The target is the conjugal transfer protein TrbH from Hoeflea.

Target sequence: MTQSAVTAELSTEAASSIAADMVEQLAEHIGPGSTTIALRGNDIVFGPALETSLREKGYAVVTDQATTQAAVEPLAYSIDPFADGVLARISTLKVELTRMYTLGTTGTTGAVPASPLSVMQRRSADRS

Starting binder sequence: SNEEMLRLFDELLEAIKRKDDKRALEILDRMDRVAKENGGSPDMRTLIAILRLFFSRKVAEANQ

In silico complex, binder last:
């Protein structure tokens, strides 16, 4: 499981746009009705945006690693600078989602997808 | 079933964090081969192609 890291500067609008897009796609692979997301990482901009989007989609979200629950799915994120945008990845035990986004140059727009979404299914043999 | 590709994505992100553009390009070239050999989706291959173009230009500029 990759640790979460955000190395790009994100406006609140860009963070929300990326989070919403990624969560929409995540929901097609991990149903929210029975899954609690253990959100890893402490980025003060993207972390809250992702948590908000997850909760809006119907996921239960925990950020305290001391909690051990059945059906907890760890989720890590990575946002790295790329050209005039970012390369974003969401990593879980079941699936990895990767997409590039172009960031607005003013602050009147959020982030816009700049590539198709890459979806990689993971094997479910990693248990801890 | 794409274990090698998953590992390569992990390695790519580490290279990007370190700003090691030449390493990133090497990883992307290998990802391109793996995607072609394993029948990677058009979406994945497009993402890889865009990244390769970007890092090829960065490496070429750094060699001036």
């Amino acid at each position: 499981m990759t640790q979460s890291a955000v190395t790009a500067e994100l406006s609140t609008e860009a963070a929300s746009s990326i989070a919403a897009d990624m969560v929409e796609q995540l929901a097609e692979h991990i149903g929210p009705g029975s899954t609690t997301i253990a959100l890893r990482g402490n980025d003060i901009v993207f972390g809250p945006a992702l948590e908000t989007s997850l909760r809006e989609k119907g996921y239960a979200v925990v950020t305290d690693q001391a909690t051990t629950q059945a059906a907890v799915e760890p989720l890590a994120y990575s946002i790295d600078p790329f050209a005039d945008g970012v390369l974003a990845r969401i990593s879980t035990l079941k699936v990895e989602l990767t997409r590039m986004y172009t960031l607005g140059t003013t602050g009147t727009t959020g982030a816009v997808p700049a590539s198709p979404l890459s979806v990689m299914q993971r094997r479910s043999a990693d248990r801890s | 079933s794409n274990e090698e590709m998953l590992r390569l994505f992990d390695e790519l992100l580490e290279a990007i964090k370190r700003k090691d553009d030449k390493r990133a390009l090497e990883i992307l070239d290998r990802m391109d081969r793996v995607a072609k050999e394993n029948g990677g989706s058009p979406d994945m291959r497009t993402l890889i192609a865009i990244l390769r173009l970007f890092f090829s230009r960065k490496v070429a500029e750094a060699n001036q």

All structures and outcomes here are computational predictions, and none has been tested by experiment.

## Step 1: L51Y

Probably, L51Y leaves the binder holding the target far less tightly. L51, on binder helix 3, rests against target F82 and M100, whereas the tyrosine variant has no reliable placement on the target. A larger ring with a polar hydroxyl may fit this greasy spot poorly. The starting design remains the parent.

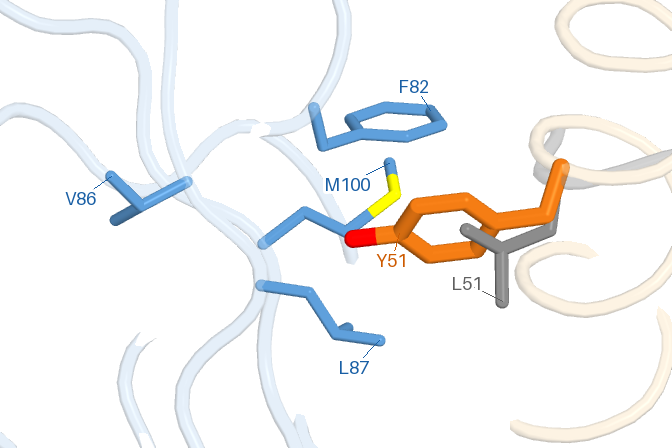
L51Y laid onto the parent's pose near F82, L87 and M100, with the old side chain gray, the new one orange and target residues blue. In every panel, a dashed line is a polar contact in that particular model; the discussion ignores those that don't recur across predictions.

## Step 2: K17R

For K17R, the binding outlook is likely positive. K17, on helix 1, only grazes target A5, S78 and D80. Arginine settles against D80 and forms a salt bridge with it, probably because its broad guanidinium group pairs well with a carboxylate. K17R joins the parent.

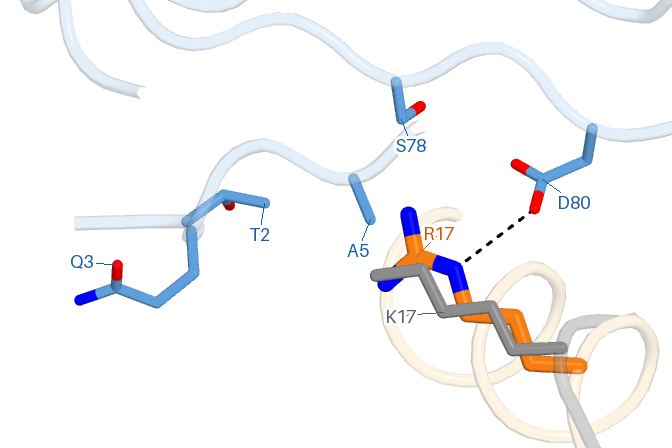
K17R with target A5, S78 and D80.

## Step 3: L6F

What L6F does to predicted binding is improve it. L6, on helix 1, touches target E96, M120 and R122. Phenylalanine keeps E96 and M120 and trades R122 for Q121, while binder M44 gains target S118. The flat ring may cover this surface more fully. L6F is kept.

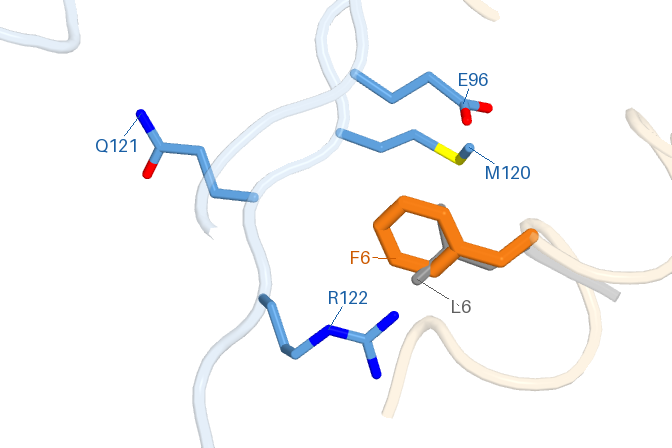
L6F with target E96, M120, Q121 and R122.

## Step 4: F6M, D43N, L47M, I50L

F6M, D43N, L47M and I50L together: a worse binder, by prediction. M6 returns from target Q121 to R122. On helix 3, N43 adds a hydrogen bond to the backbone of target L117, M47 exchanges target M100 for R99 and S118, and L50 loses target S115. Binder L13 and M44 also give up contacts. The new hydrogen bond does not rescue the set, and no single change can be blamed. The parent stands.

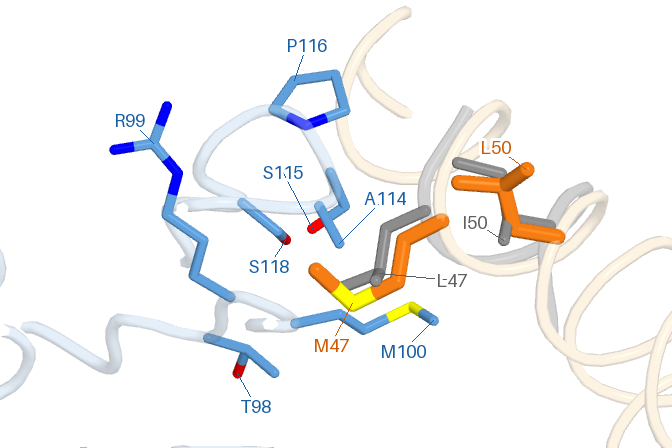
L47M and I50L with target T98, R99, M100, S115 and S118.

## Step 5: I16V

Predicted engagement of the target by the I16V variant persists essentially unchanged. I16, on helix 1, only skims target D80, P81 and L87, and valine still skims D80 and P81. The missing carbon apparently contributes little. The parent keeps I16.

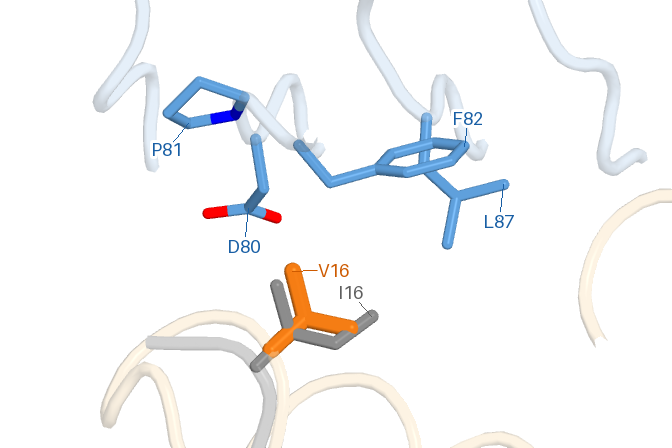
I16V with target D80, P81, F82 and L87.

## Step 6: I50D

Introduced into the parent, I50D is expected to loosen binding. I50 lies against target M100 and S115, and aspartate retains only M100. Placing a charge beside methionine probably costs hydration with no partner to repay it. The change is dropped.

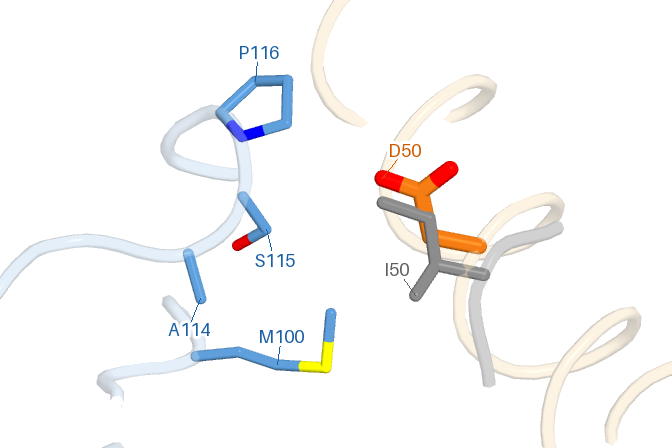
I50D with target M100, S115 and P116.

## Step 7: F54L

Probably, F54L leaves the binder holding the target about as tightly. F54, on helix 3, covers target F82 and A83, while leucine touches A83 and M100. Binder I16 picks up F82, and binder L47 and I50 lose M100. The hydrophobic contacts seem to redistribute with little net effect. F54 stays.

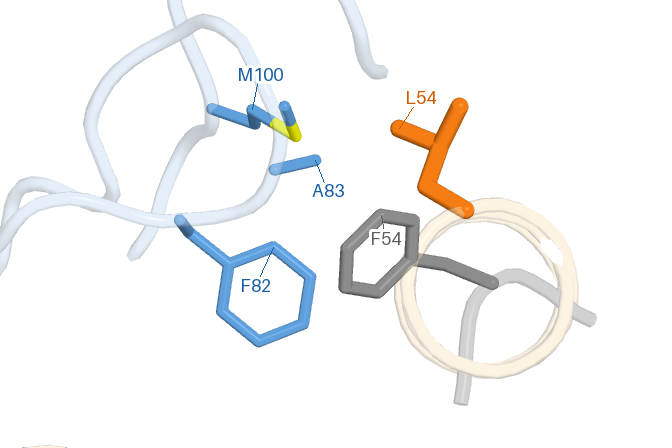
F54L with target F82, A83 and M100.

## Step 8: I16V, L47F

For I16V with L47F, the binding outlook is likely neutral. V16 now meets target F82. L47 touches target T98 and M100, whereas F47 spreads over L87, T98, S115 and S118. Binder K58 gains target A83, but binder F54 shifts from F82 and A83 to M100, which binder I50 loses. Gains and losses may cancel. Neither change is kept.

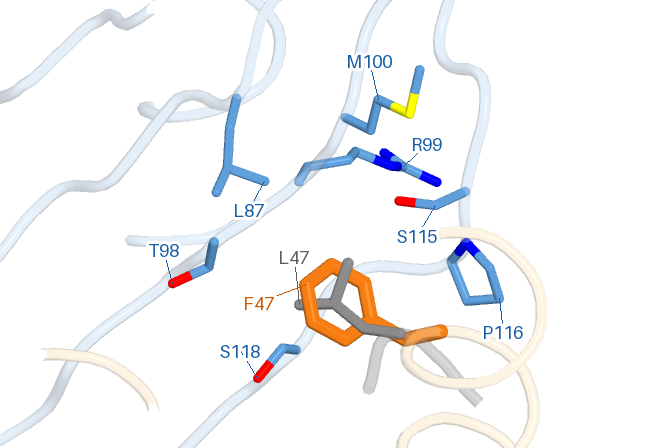
L47F with target L87, T98, M100, S115 and S118.

## Step 9: D43W

What D43W does to predicted binding is reduce it sharply. Both side chains touch target P116, so the large ring finds no new partner. Meanwhile binder F9 loses target T98, and binder M44 loses target S118. The bulk may disturb how the binder sits, although these contacts hardly explain so large a drop. D43 stays.

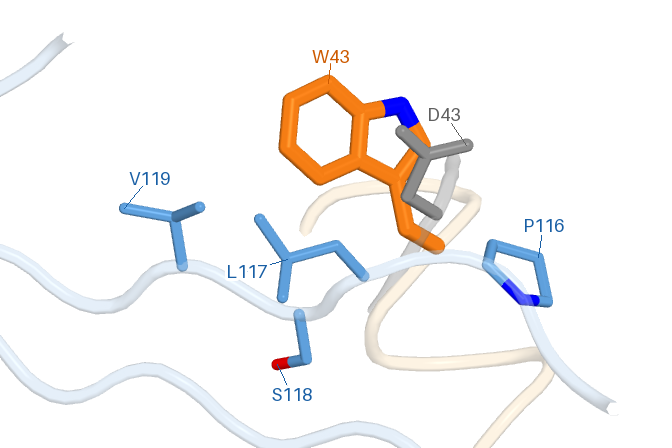
D43W with target P116, L117 and S118.

## Step 10: T46S

T46S: no real change in predicted binding. Threonine and serine at this helix 3 position both rest against target P116, suggesting that threonine's methyl group is dispensable. The parent is unchanged.

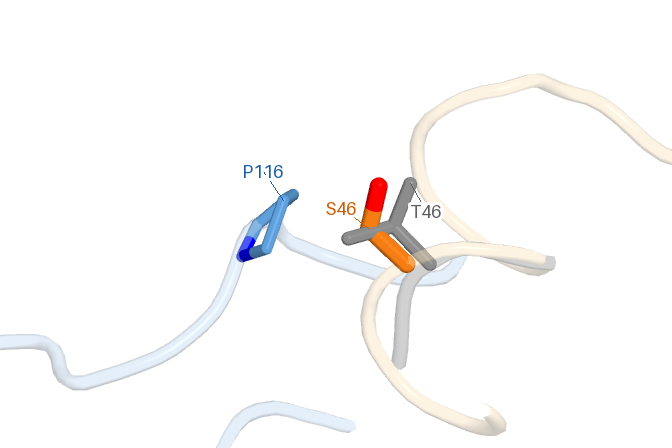
T46S with target P116.

## Step 11: F6L, F9E, R17K, G40N

With F6L, F9E, R17K and G40N, predicted engagement of the target wanes greatly. The variant has no dependable bound arrangement. F6L and R17K undo the earlier gains, and G40N alters a loop with no stable target contact. F9E puts a charge where a helix 1 ring lay against target T98 and M120, making it a plausible culprit, though it is not tested alone. The set is discarded.

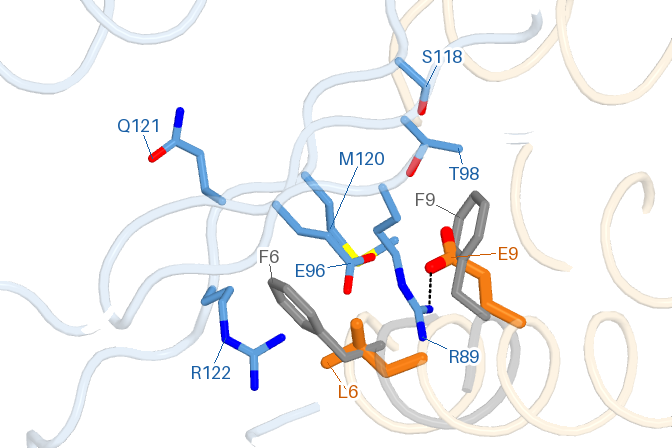
F6L and F9E with target E96, T98, M120 and Q121.

## Step 12: N2L, F6W

Introduced into the parent, N2L and F6W are expected to loosen binding. Binder N2 hydrogen-bonds to the backbone of target Q121. Leucine's side chain cannot do this and has no lasting contact. W6 keeps target E96 and M120 but swaps Q121 for V95 and R122. Either the lost bond or the larger ring could be responsible. Neither change is kept.

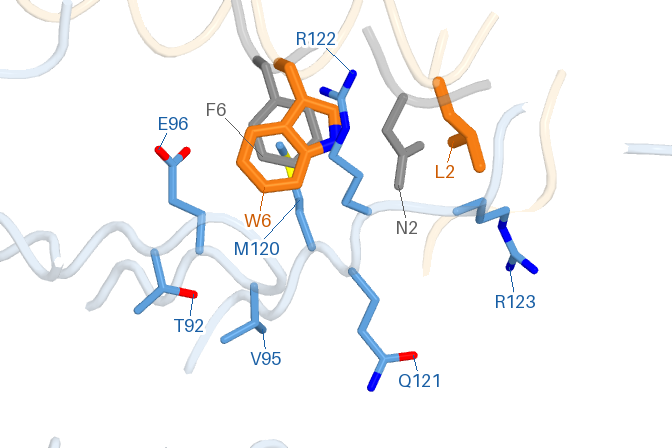
F6W and N2L with target V95, E96, M120, Q121 and R122.

## Step 13: F9Y

Probably, F9Y leaves the binder holding the target less tightly. Tyrosine preserves the contacts with target T98 and M120, adds a hydrogen bond to target S118, and makes another from its own backbone to target R89. The contacts alone do not explain the decline. Burying the hydroxyl may cost more than the bonds return. The parent keeps F9.

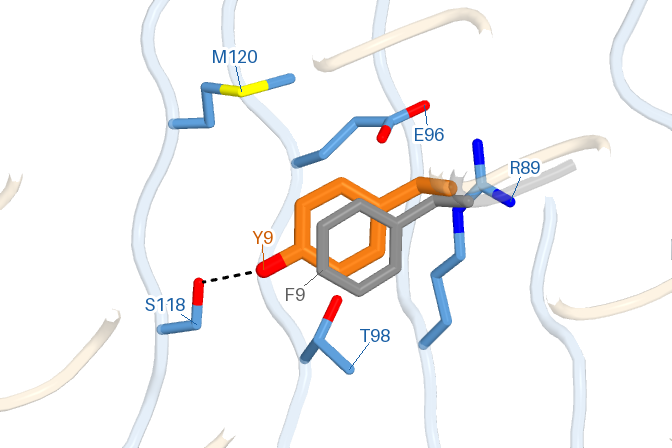
F9Y with target R89, T98, S118 and M120.

## Step 14: F9M, M44Q

For F9M with M44Q, the binding outlook is likely positive. M9 touches target T98 and M120, just as F9 did. On helix 3, Q44 retains methionine's contact with target S118 but loses M120. The contacts offer no clear reason for the gain. A flexible side chain at 9 or an amide beside the serine could help, but neither is isolated. Both changes enter the parent.

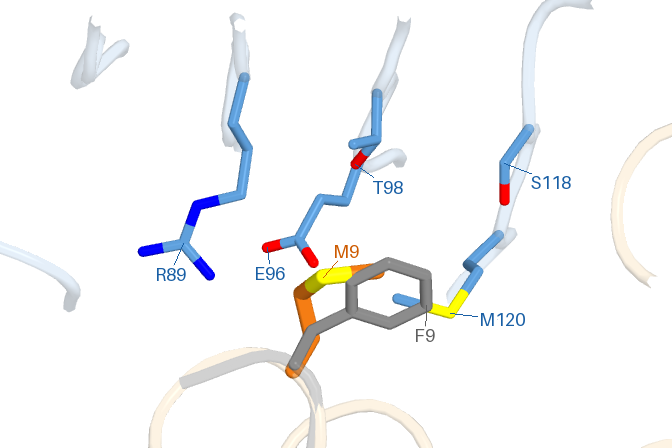
F9M with target T98, S118 and M120.

## Step 15: Q44E

What Q44E does to predicted binding is reduce it. Glutamine sits against target S118, whereas glutamate only brushes S118 and M120. The two are nearly the same shape, which suggests that the negative charge is unwelcome here. Q44 stays.

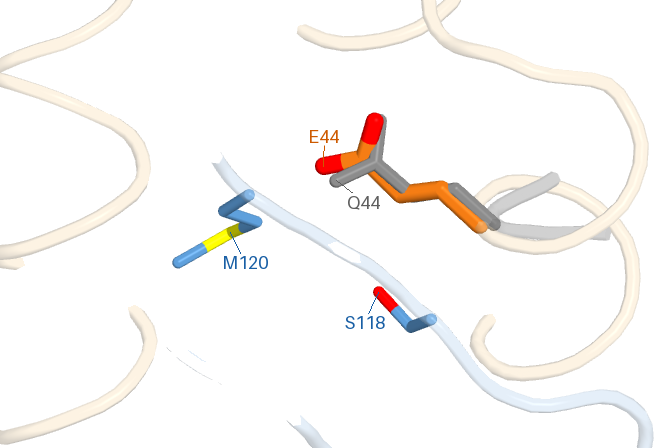
Q44E with target S118 and M120.

## Step 16: L13F, I16V, F55A, K58R

L13F, I16V, F55A and K58R together: a better binder, by prediction. L13, on helix 1, touches target L87 and R89, and phenylalanine extends this to S78, A88 and T98. V16 meets target F82 as A55, on helix 3, largely withdraws from it. R58 grazes target A83, where lysine had no stable contact.

Elsewhere, binder R17 gains target T7, binder Q44 hydrogen-bonds to target S118, and binder L51 reaches target L87. Binder L47 and I50 lose target M100. The broad footprint of F13 is an attractive explanation, but the credit belongs to the set, which is carried forward whole.

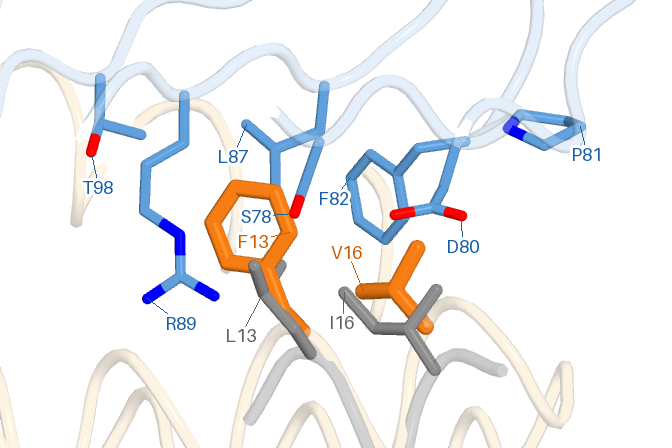
L13F and I16V with target S78, F82, L87, R89 and T98.

## Step 17: F6L, D29E, Q44M, L47F

With F6L, D29E, Q44M and L47F, predicted engagement of the target persists about unchanged. L6 loses target Q121, and position 29, on helix 2, stays out of the interface. M44 gives up the hydrogen bond to target S118 but adds M120, and F47 adds target L87 and S118. Binder N2, L12 and R58 also gain contacts, which may help offset the losses. The parent stands.

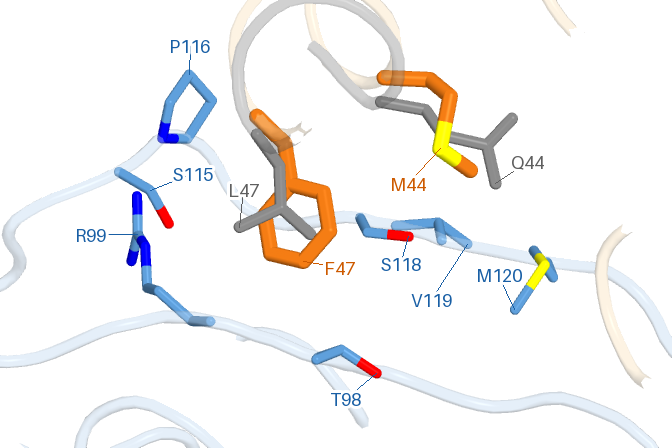
L47F and Q44M with target T98, S118 and M120.

## Step 18: L47F

Introduced into the parent alone, L47F is expected to leave binding much as it is. Leucine touches only target T98, while phenylalanine also reaches L87, R99 and S118. Binder R58 gains target A83, but binder Q44 loses its packing against S118. The ring may partly take over surface that its neighbor already covers. L47 stays.

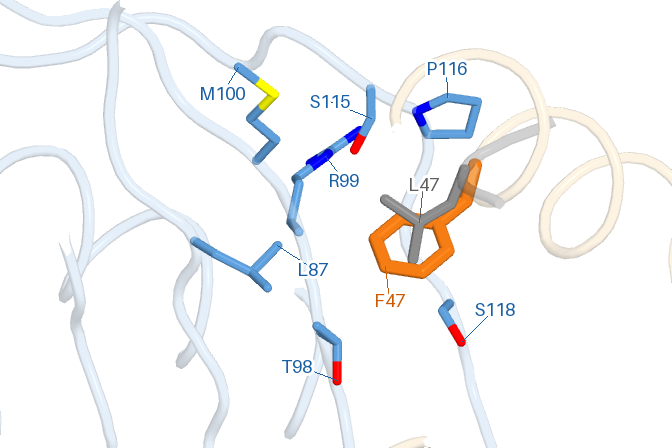
L47F with target L87, T98, R99 and S118.

## Step 19: L12Q, R17A, L51M, A55L

Probably, L12Q, R17A, L51M and A55L leave the binder holding the target less tightly. Q12, on helix 1, loses a faint contact with target L87. A17 gives up target T7 and the salt bridge to D80. M51 keeps leucine's partners, L55 restores contact with target F82, and binder L47 and I50 regain target M100. Given step 2, the lost salt bridge is a likely cause, though it is not isolated here. The set is dropped.

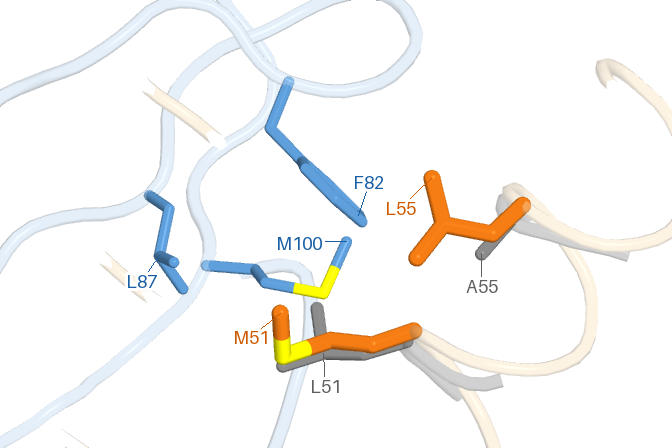
L51M and A55L with target F82, L87 and M100.

## The resulting design

The best design overall comes from step 16 and is predicted to bind far better than the start. It carries L6F, F9M, L13F, I16V, K17R, M44Q, F55A and K58R.

Final binder sequence: SNEEMFRLMDELFEAVRRKDDKRALEILDRMDRVAKENGGSPDQRTLIAILRLFASRRVAEANQ

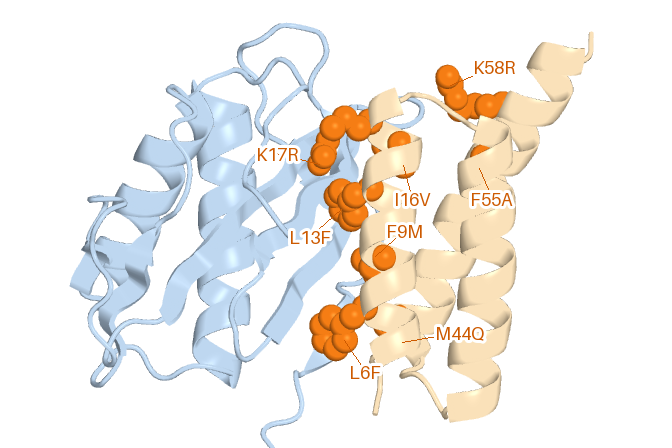
The final complex, with the target pale blue, the binder pale orange and side chains that differ from the start as orange spheres.

## What the target wants

The predictions favor a mostly hydrophobic face formed by binder helices 1 and 3. On helix 1, they favor phenylalanine at 6 against target E96 and M120, methionine at 9 against T98 and M120, and phenylalanine at 13 across L87 and R89. The choices at 9 and 13 are supported only in combination with other changes. Arginine at 17 is favored for its salt bridge to target D80. Binder D10 also pairs with target R89, but is never varied.

On helix 3, the predictions favor leucine at 51 against target F82, L87 and M100, a nonpolar residue at 50, and an uncharged one at 44 beside target S118. There is latitude for isoleucine or valine at 16, threonine or serine at 46, and leucine or phenylalanine at 47 and 54.

They disfavor tyrosine at 9 or 51, tryptophan at 43, and negative charge at 44, 50 and probably 9. Extra contacts or hydrogen bonds do not by themselves bring better predicted binding.